Side-chain substitutions in a minibinder for a DUF1149 family protein

The starting design was a 91-residue minibinder made of helices and strands, and its target was a DUF1149 family protein. How it sat on that target was uncertain, because it could not be placed reliably in any one orientation. All structures and binding effects described here were computed, and none was measured.

Target sequence: MDFEKQTPVTVQSFHYDLVDEGVAAKSEVNPGIRKLDVSGDDEHSEEEGSYYDVAVFFDVIPAPAEFEVSGAIHQIVQIKNYHGDGTDISNADWQLLSRPLVEYIETLTYEVTQVTFDKPVNLNFKAEF

Starting binder sequence: GGSSSDALNKLLTITPDKKTGIVRITVRDKKGKEIMLFLYNVEVNPEIKELLKILGIPDGDESATKTLAEIKELIKDKDFKNLKDILDYIQ

Here is the predicted structure of the unmutated complex.
């Protein structure tokens, strides 16, 4: 799959909260894709591929439980020579599309924990689809 | 109309795949065009696992289709932080 990023990675929301000792760990990292409608000046560019909003919704409490990070992060891409609704994208291609977003969640968590715990936490997500 | 009620009439089809444990949520607009897709791994996502029970498909043998409004109503009293964020994104 060949795609071009149209925007930077954009954080819709990012929440960091302390959680009580004994709260169960969770690792909810859920990718999604939305096909965008284009008009006007972008119609001839759309012939080379359609535009998509790729998003990751996350809610993570690592083990042992000390904090929760949750939110939504997204990026607009053009997927070359693709005009589908996203339902026929392979798992491998999904991992390629979502990886920049997942890595950014890891980066944000690293930075926040560095200033809240005097030690950074690297979540080191694996793609789980 | 031309109001936000068009968003609430979007159709969500929840399709489990028992062999892989992946639950696919496809979203269609009122014209029937598929416009969004979300993937959930039931093994690590307790919210989707419980949603399947609420929808009456806990074994993952069949799909369910509901409007966005119906799904929001079914889970309104649940502590489903991630799924509620996704439903707001769909709207």
């Amino acid at each position: 799959m060949d795609f071009e990023k149209q925007t930077p990675v954009t954080v819709q929301s990012f929440h960091y909260d302390l959680v009580d000792e004994g709260v169960a760990a969770k690792s909810e990292v859920n990718p999604g894709i939305r096909k965008l409608d284009v008009s006007g000046d972008d119609e001839h560019s759309e012939e080379e591929g359609s535009y998509y909003d790729v998003a990751v919704f996350f809610d993570v409490i690592p083990a042992p439980a000390e904090f929760e990070v949750s939110g939504a992060i997204h990026q607009i891409v053009q997927i070359k020579n693709y005009h589908g609704d996203g339902t026929d994208i392979s798992n491998a291609d999904w991992q390629l599309l979502s990886r920049p977003l997942v890595e950014y969640i890891e980066t944000l968590t690293y930075e926040v924990t560095q200033v809240t715990f005097d030690k950074p936490v690297n979540l080191n997500f694996k793609a789980e689809f | 109309g031309g109001s936000s009620s068009d968003a609430l009439n979007k159709l969500l089809t929840i399709t489990p795949d028992k062999k892989t444990g992946i639950v696919r949520i496809t979203v269609r607009d009122k014209k029937g065009k598929e416009i969004m897709l979300f993937l959930y791994n039931v093994e690590v996502n307790p919210e989707i696992k419980e949603l399947l029970k609420i929808l009456g498909i806990p074994d993952g043998d069949e799909s369910a289709t509901k409007t966005l409004a119906e799904i929001k109503e079914l889970i309104k009293d649940k502590d489903f932080k991630n799924l509620k964020d996704i439903l707001d994104y769909i709207q």

Each variant was made from the parent sequence, meaning the best design up to that point, and was compared with it.

Variant 1. The substitutions L37→V and V44→N were made together, and predicted affinity increased greatly. The binder now had a defined position. In its third strand, V37 formed a backbone hydrogen bond with target I33 and rested against target G86, T87 and W94. Binder N44, in a loop, only grazed target S27, E28 and E128. Valine is compact and favors strands, while asparagine suits exposed loops, so either or both could have contributed. The pair was carried forward.

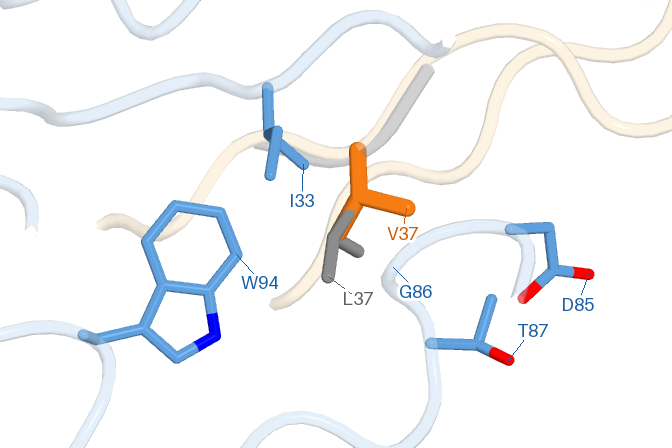
The L37→V site is shown with the old side chain in gray, the new one in orange, and target I33, D85, G86, T87 and W94 in blue. The close-ups each come from a single predicted structure, whose polar contacts are dashed; some don't hold up in repeat predictions, and the text doesn't count them.

Variant 2. D85→M, in the binder's fourth helix, left predicted affinity essentially unchanged. The aspartate had scarcely reached target F57, whereas methionine lay against target F57 and G71, and binder N82 gained contact with target D59. The extra packing brought no evident benefit, and the parent sequence was kept.

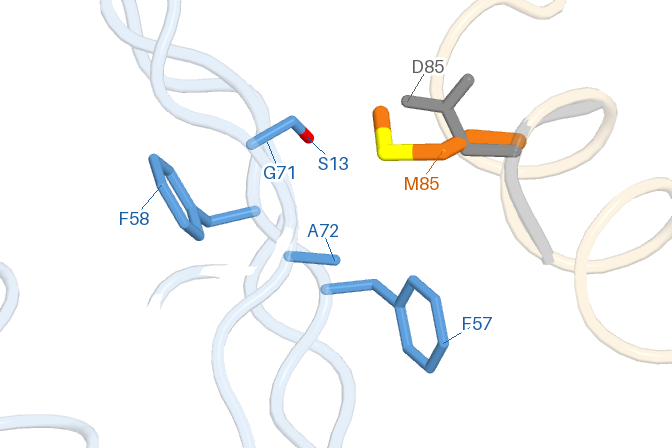
Binder D85→M is shown with target S13, F57, F58, G71 and A72.

Variant 3. L39→V, in the third strand, was expected to hurt binding. Leucine had touched target P31, W94 and F129. Valine preserved the backbone hydrogen bond to P31, but its side chain met only W94, probably because it was too short to span this nonpolar patch. Binder R24 also lost its hold on target T87, and binder K33 its salt bridge to target D37. Leucine stayed.

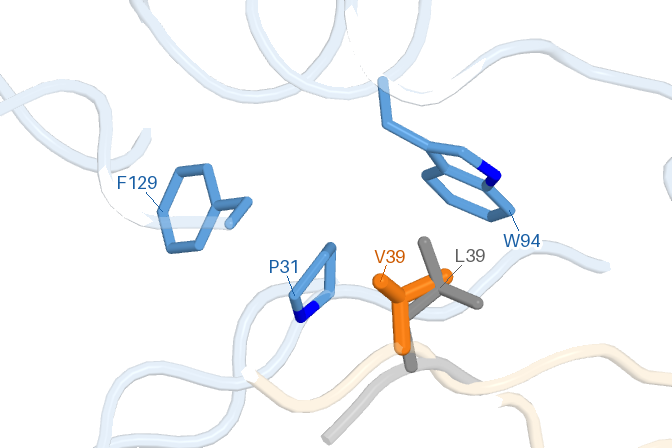
Binder L39→V is shown beside target P31, W94 and F129.

Variant 4. With V37→H, predicted affinity decreased sharply. Histidine kept the contacts of valine, added packing against target I33 and formed a hydrogen bond to the backbone of target G86. These contacts did not explain the loss, although fitting a larger, polar ring beside target W94 may have been costly. The substitution was dropped.

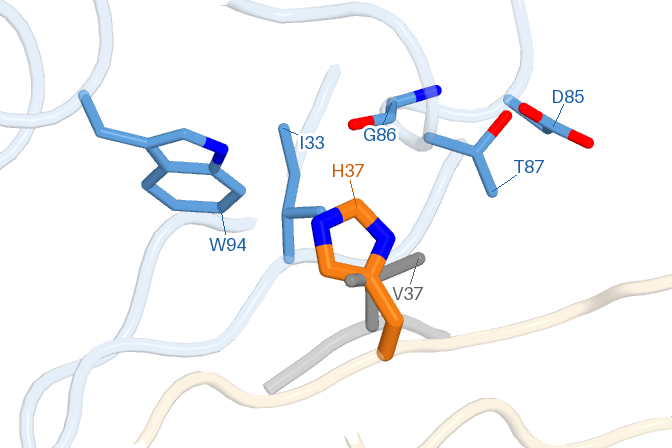
Binder V37→H appears among target I33, G86, T87 and W94.

Variant 5. K81→H, in the fourth helix, was predicted to diminish binding. Lysine had donated a hydrogen bond to target S70, while histidine made only marginal contact with target D59. A long, flexible, positively charged side chain probably reached this polar, acidic region better than a short ring could. Lysine was retained.

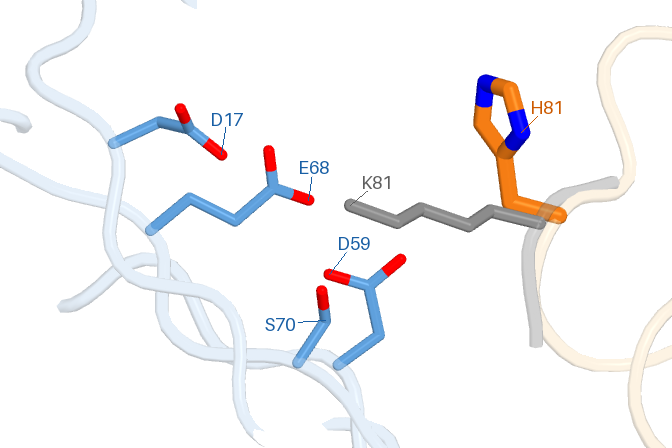
Binder K81→H is drawn with target D17, D59, E68 and S70.

Variant 6. V37→F caused a large decrease in predicted affinity. Where valine had nestled against target G86, T87 and W94, no contacts could be assigned to phenylalanine, because the binder no longer had a reliable placement. The bulky ring may have disturbed the strand pairing at target I33. The parent sequence stood.

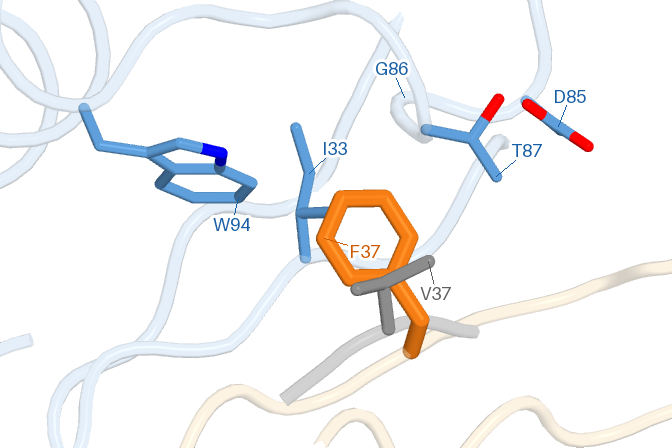
The site of binder V37→F is shown with target I33, G86, T87 and W94.

Variant 7. Predicted affinity decreased with L39→N. Asparagine held the backbone hydrogen bond to target P31 and still touched target W94, but it gave up leucine's packing against target P31 and F129. Binder I22 and N45 also lost contact with target F129 and E28, respectively. A polar amide seemed a poor match for this nonpolar surface, and it was not kept.

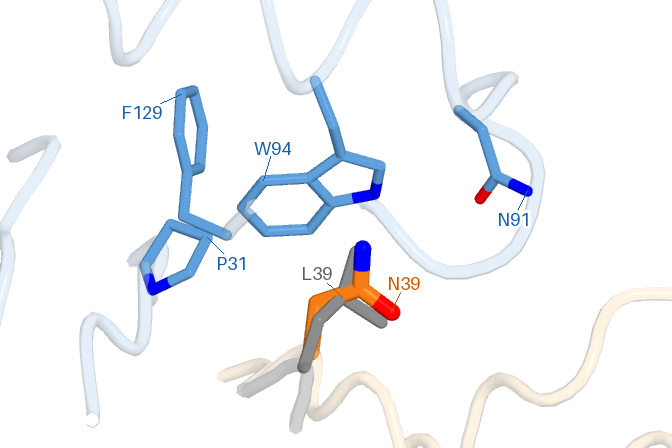
Binder L39→N is shown near target P31, N91, W94 and F129.

Variant 8. L39→F was expected to hurt binding severely. The backbone bond to target P31 and the contact with target W94 survived, but packing against P31 was lost, and target F129 no longer met either this residue or binder I22. Taken with the valine and asparagine results, this suggested that the site required leucine's shape as well as its hydrophobicity. Leucine again remained.

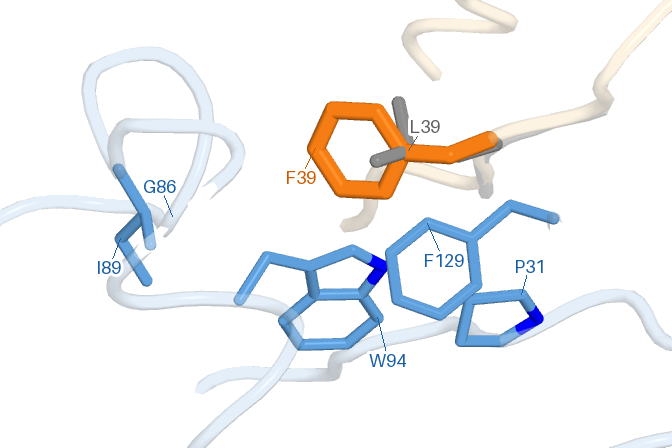
Binder L39→F appears with target P31, G86, I89, W94 and F129.

Variant 9. Y40→F, in the third strand, was predicted to boost binding. Both rings lay against target N30, so the contact changes were elsewhere. Binder N44 gained a backbone hydrogen bond with target S27, and the backbone of binder E47 bonded to target E28. Binder N82 gained packing against target F57 while losing its contacts with target E28 and N30, and the salt bridge from binder K33 to target D37 disappeared. Removing the hydroxyl may have let the neighboring loop settle closer to the target. This variant became the parent sequence.

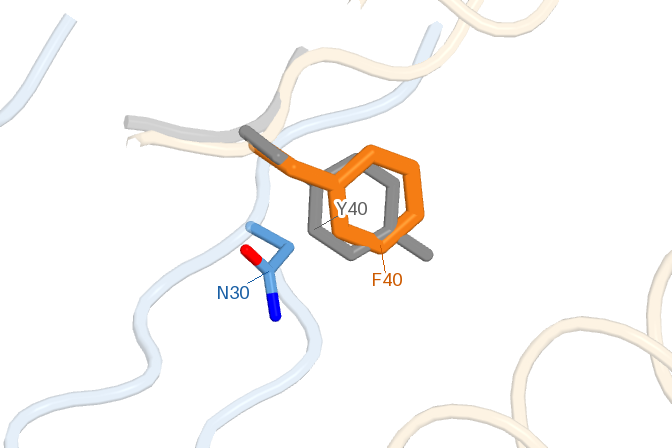
Binder Y40→F is shown next to target N30.

Variant 10. E34→V, in a binder loop, increased predicted affinity. Glutamate had placed its negative charge close to that of target D85. Valine touched the same aspartate without repulsion and also reached target T87. Binder N82 regained its hydrogen bond to target N30, although binder I35 lost a backbone bond with target K35. Relief of the charge conflict was a likely reason for the gain, and V34 was carried forward.

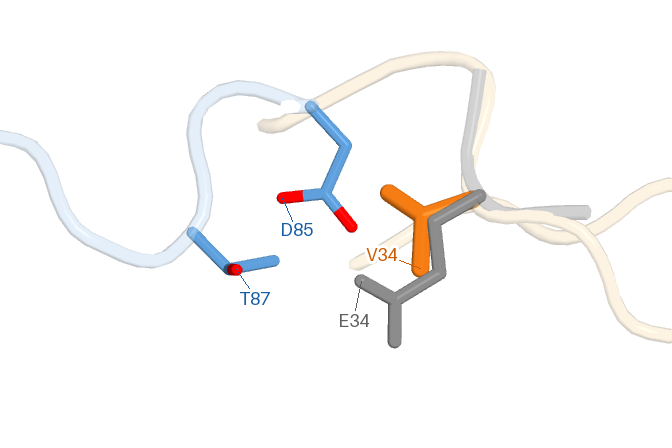
Binder E34→V is drawn beside target D85 and T87.

Variant 11. Combining L39→D with Y89→F was predicted to diminish binding greatly. Aspartate kept only the backbone bond to target P31, losing the packing against target P31 and W94. In the fourth helix, phenylalanine still met target F57 and also touched target R34, but it lacked tyrosine's hydrogen bond to target D53. Binder N44 lost its backbone bond with target S27, and binder P46 and D85 lost packing against target K26 and F57, respectively. Both a charge beside a nonpolar patch and the missing hydroxyl were plausible causes, and their effects could not be separated. Neither substitution was kept.

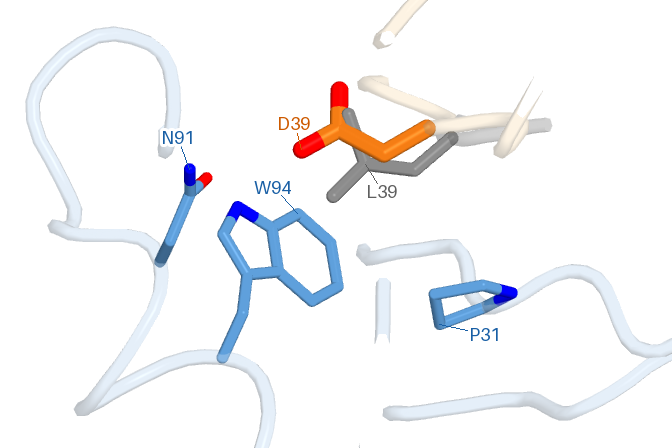
Binder L39→D is shown with target P31, N91 and W94.

Variant 12. V37→Y decreased predicted affinity. Tyrosine retained valine's contacts and added packing against target I33, but binder R24 and V34 both lost contact with target T87. As with histidine and phenylalanine, a ring was probably too bulky here, though the contacts did not reveal why this penalty was milder. Valine was retained.

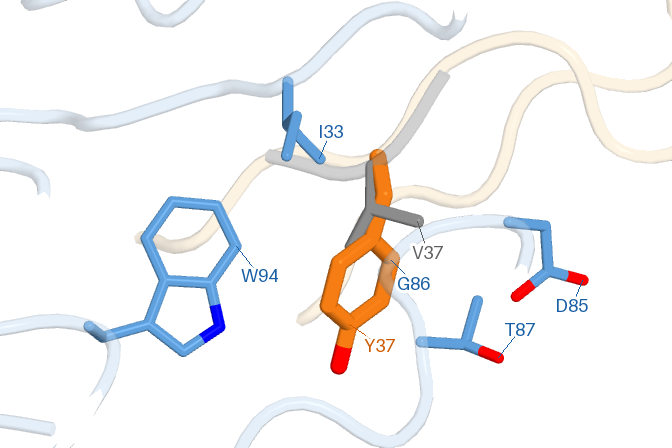
Binder V37→Y appears beside target I33, D85, G86, T87 and W94.

Variant 13. F40→Y, which restored the original residue, was expected to hurt binding. The ring still rested on target N30, while binder N82 lost contact with target D59. The result agreed with variant 9, now with V34 present, although the ring's own contacts did not explain the preference. Phenylalanine stayed.

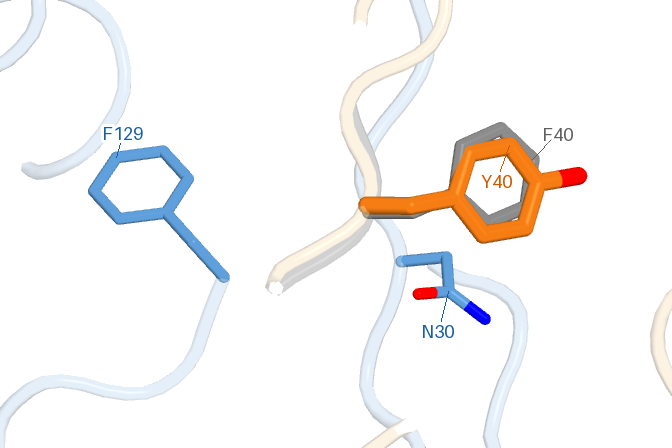
Binder F40→Y is drawn with target N30 and F129.

Variant 14. When P46→T and Y89→L were introduced together, predicted affinity decreased steeply. Proline, in the second helix, had lain against target K26 and E28, whereas threonine merely brushed E28. Leucine kept contact with target F57 but could not hydrogen-bond to target D53. The backbone bonds from binder N44 and E47 to target S27 and E28 were lost, as was the packing of binder R24 against target T87, although binder K33 regained its salt bridge to target D37. Either substitution could have been responsible, and both were discarded.

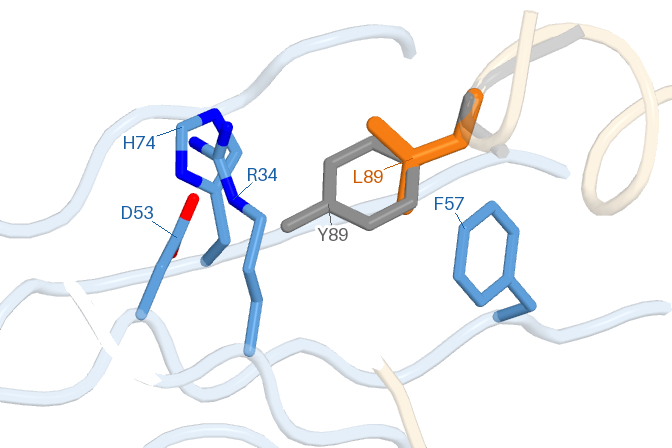
Binder Y89→L is shown among target R34, D53, F57 and H74.

Variant 15. Y89→R was predicted to diminish binding. Arginine kept the contact with target F57, formed a salt bridge with target D53 and hydrogen-bonded to target Q12, but it also brought a positive charge near target R34. Binder N44 and N82 lost their hydrogen bonds to the backbones of target S27 and F57. The repulsion and these losses may have outweighed the new bonds, and the parent sequence was unchanged.

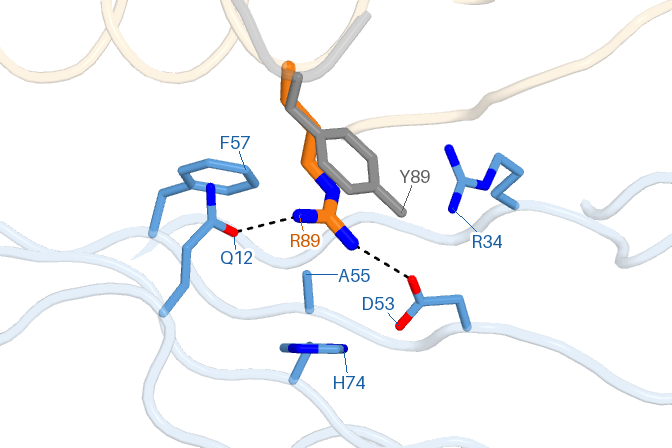
Binder Y89→R appears with target Q12, R34, D53 and F57.

Variant 16. With Y89→I, predicted affinity decreased. Isoleucine touched target F57 but offered no hydrogen bond to target D53. Binder N44, E47 and N82 also lost hydrogen bonds to target S27, E28 and F57, respectively. Together with the arginine result, this suggested that tyrosine suited the site by combining ring packing with an uncharged hydrogen bond donor. Tyrosine was kept.

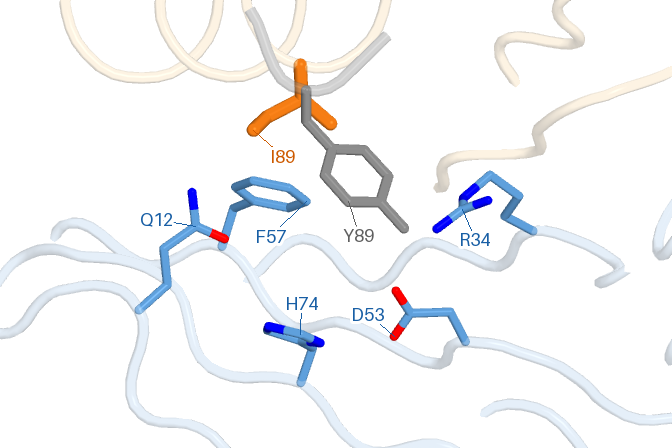
Binder Y89→I is drawn near target Q12, R34, D53, F57 and H74.

The best design of the series was variant 10, which carried E34→V, L37→V, Y40→F and V44→N. Its predicted affinity was far higher than that of the starting design, and its interface was modelled with confidence.

Final binder sequence: GGSSSDALNKLLTITPDKKTGIVRITVRDKKGKVIMVFLFNVENNPEIKELLKILGIPDGDESATKTLAEIKELIKDKDFKNLKDILDYIQ

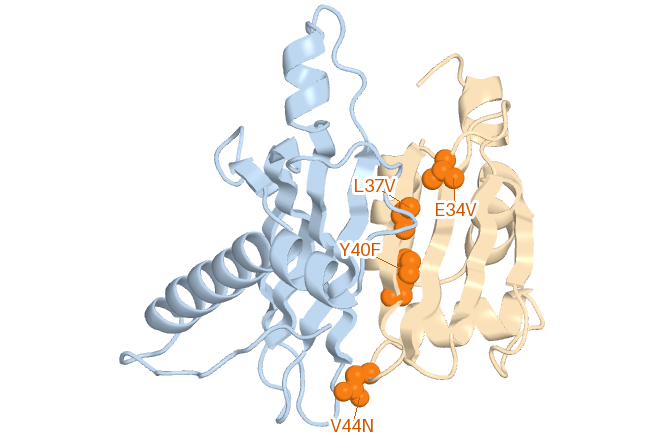
The whole final complex is shown with the target in pale blue, the binder in pale orange and the side chains that differ from the starting design as orange spheres.

Overall, the predictions favored a binder whose third strand paired with the target backbone at P31 and I33 and presented well-fitted aliphatic side chains to target W94. Binder position 37 did best with a compact valine, and position 39 with a leucine that also reached target P31. On either side, the preferred binder residues were an uncharged valine at 34, next to target D85, and phenylalanine rather than tyrosine at 40, against target N30.

Beyond the strand, binder residues 44 to 47 lay along target K26 to E28, though the contributions of N44 and P46 were never isolated. The fourth helix covered target F57 with binder N82, D85, I86 and Y89. In that helix the predictions favored tyrosine at 89, linking target F57 and D53, and lysine at 81, which formed a salt bridge with target E68 in the final model. They disfavored rings at binder position 37, shorter, polar or aromatic replacements at 39, and like charges beside target D85 or R34. Added contacts alone were a poor guide, since several variants gained them without any increase in predicted affinity.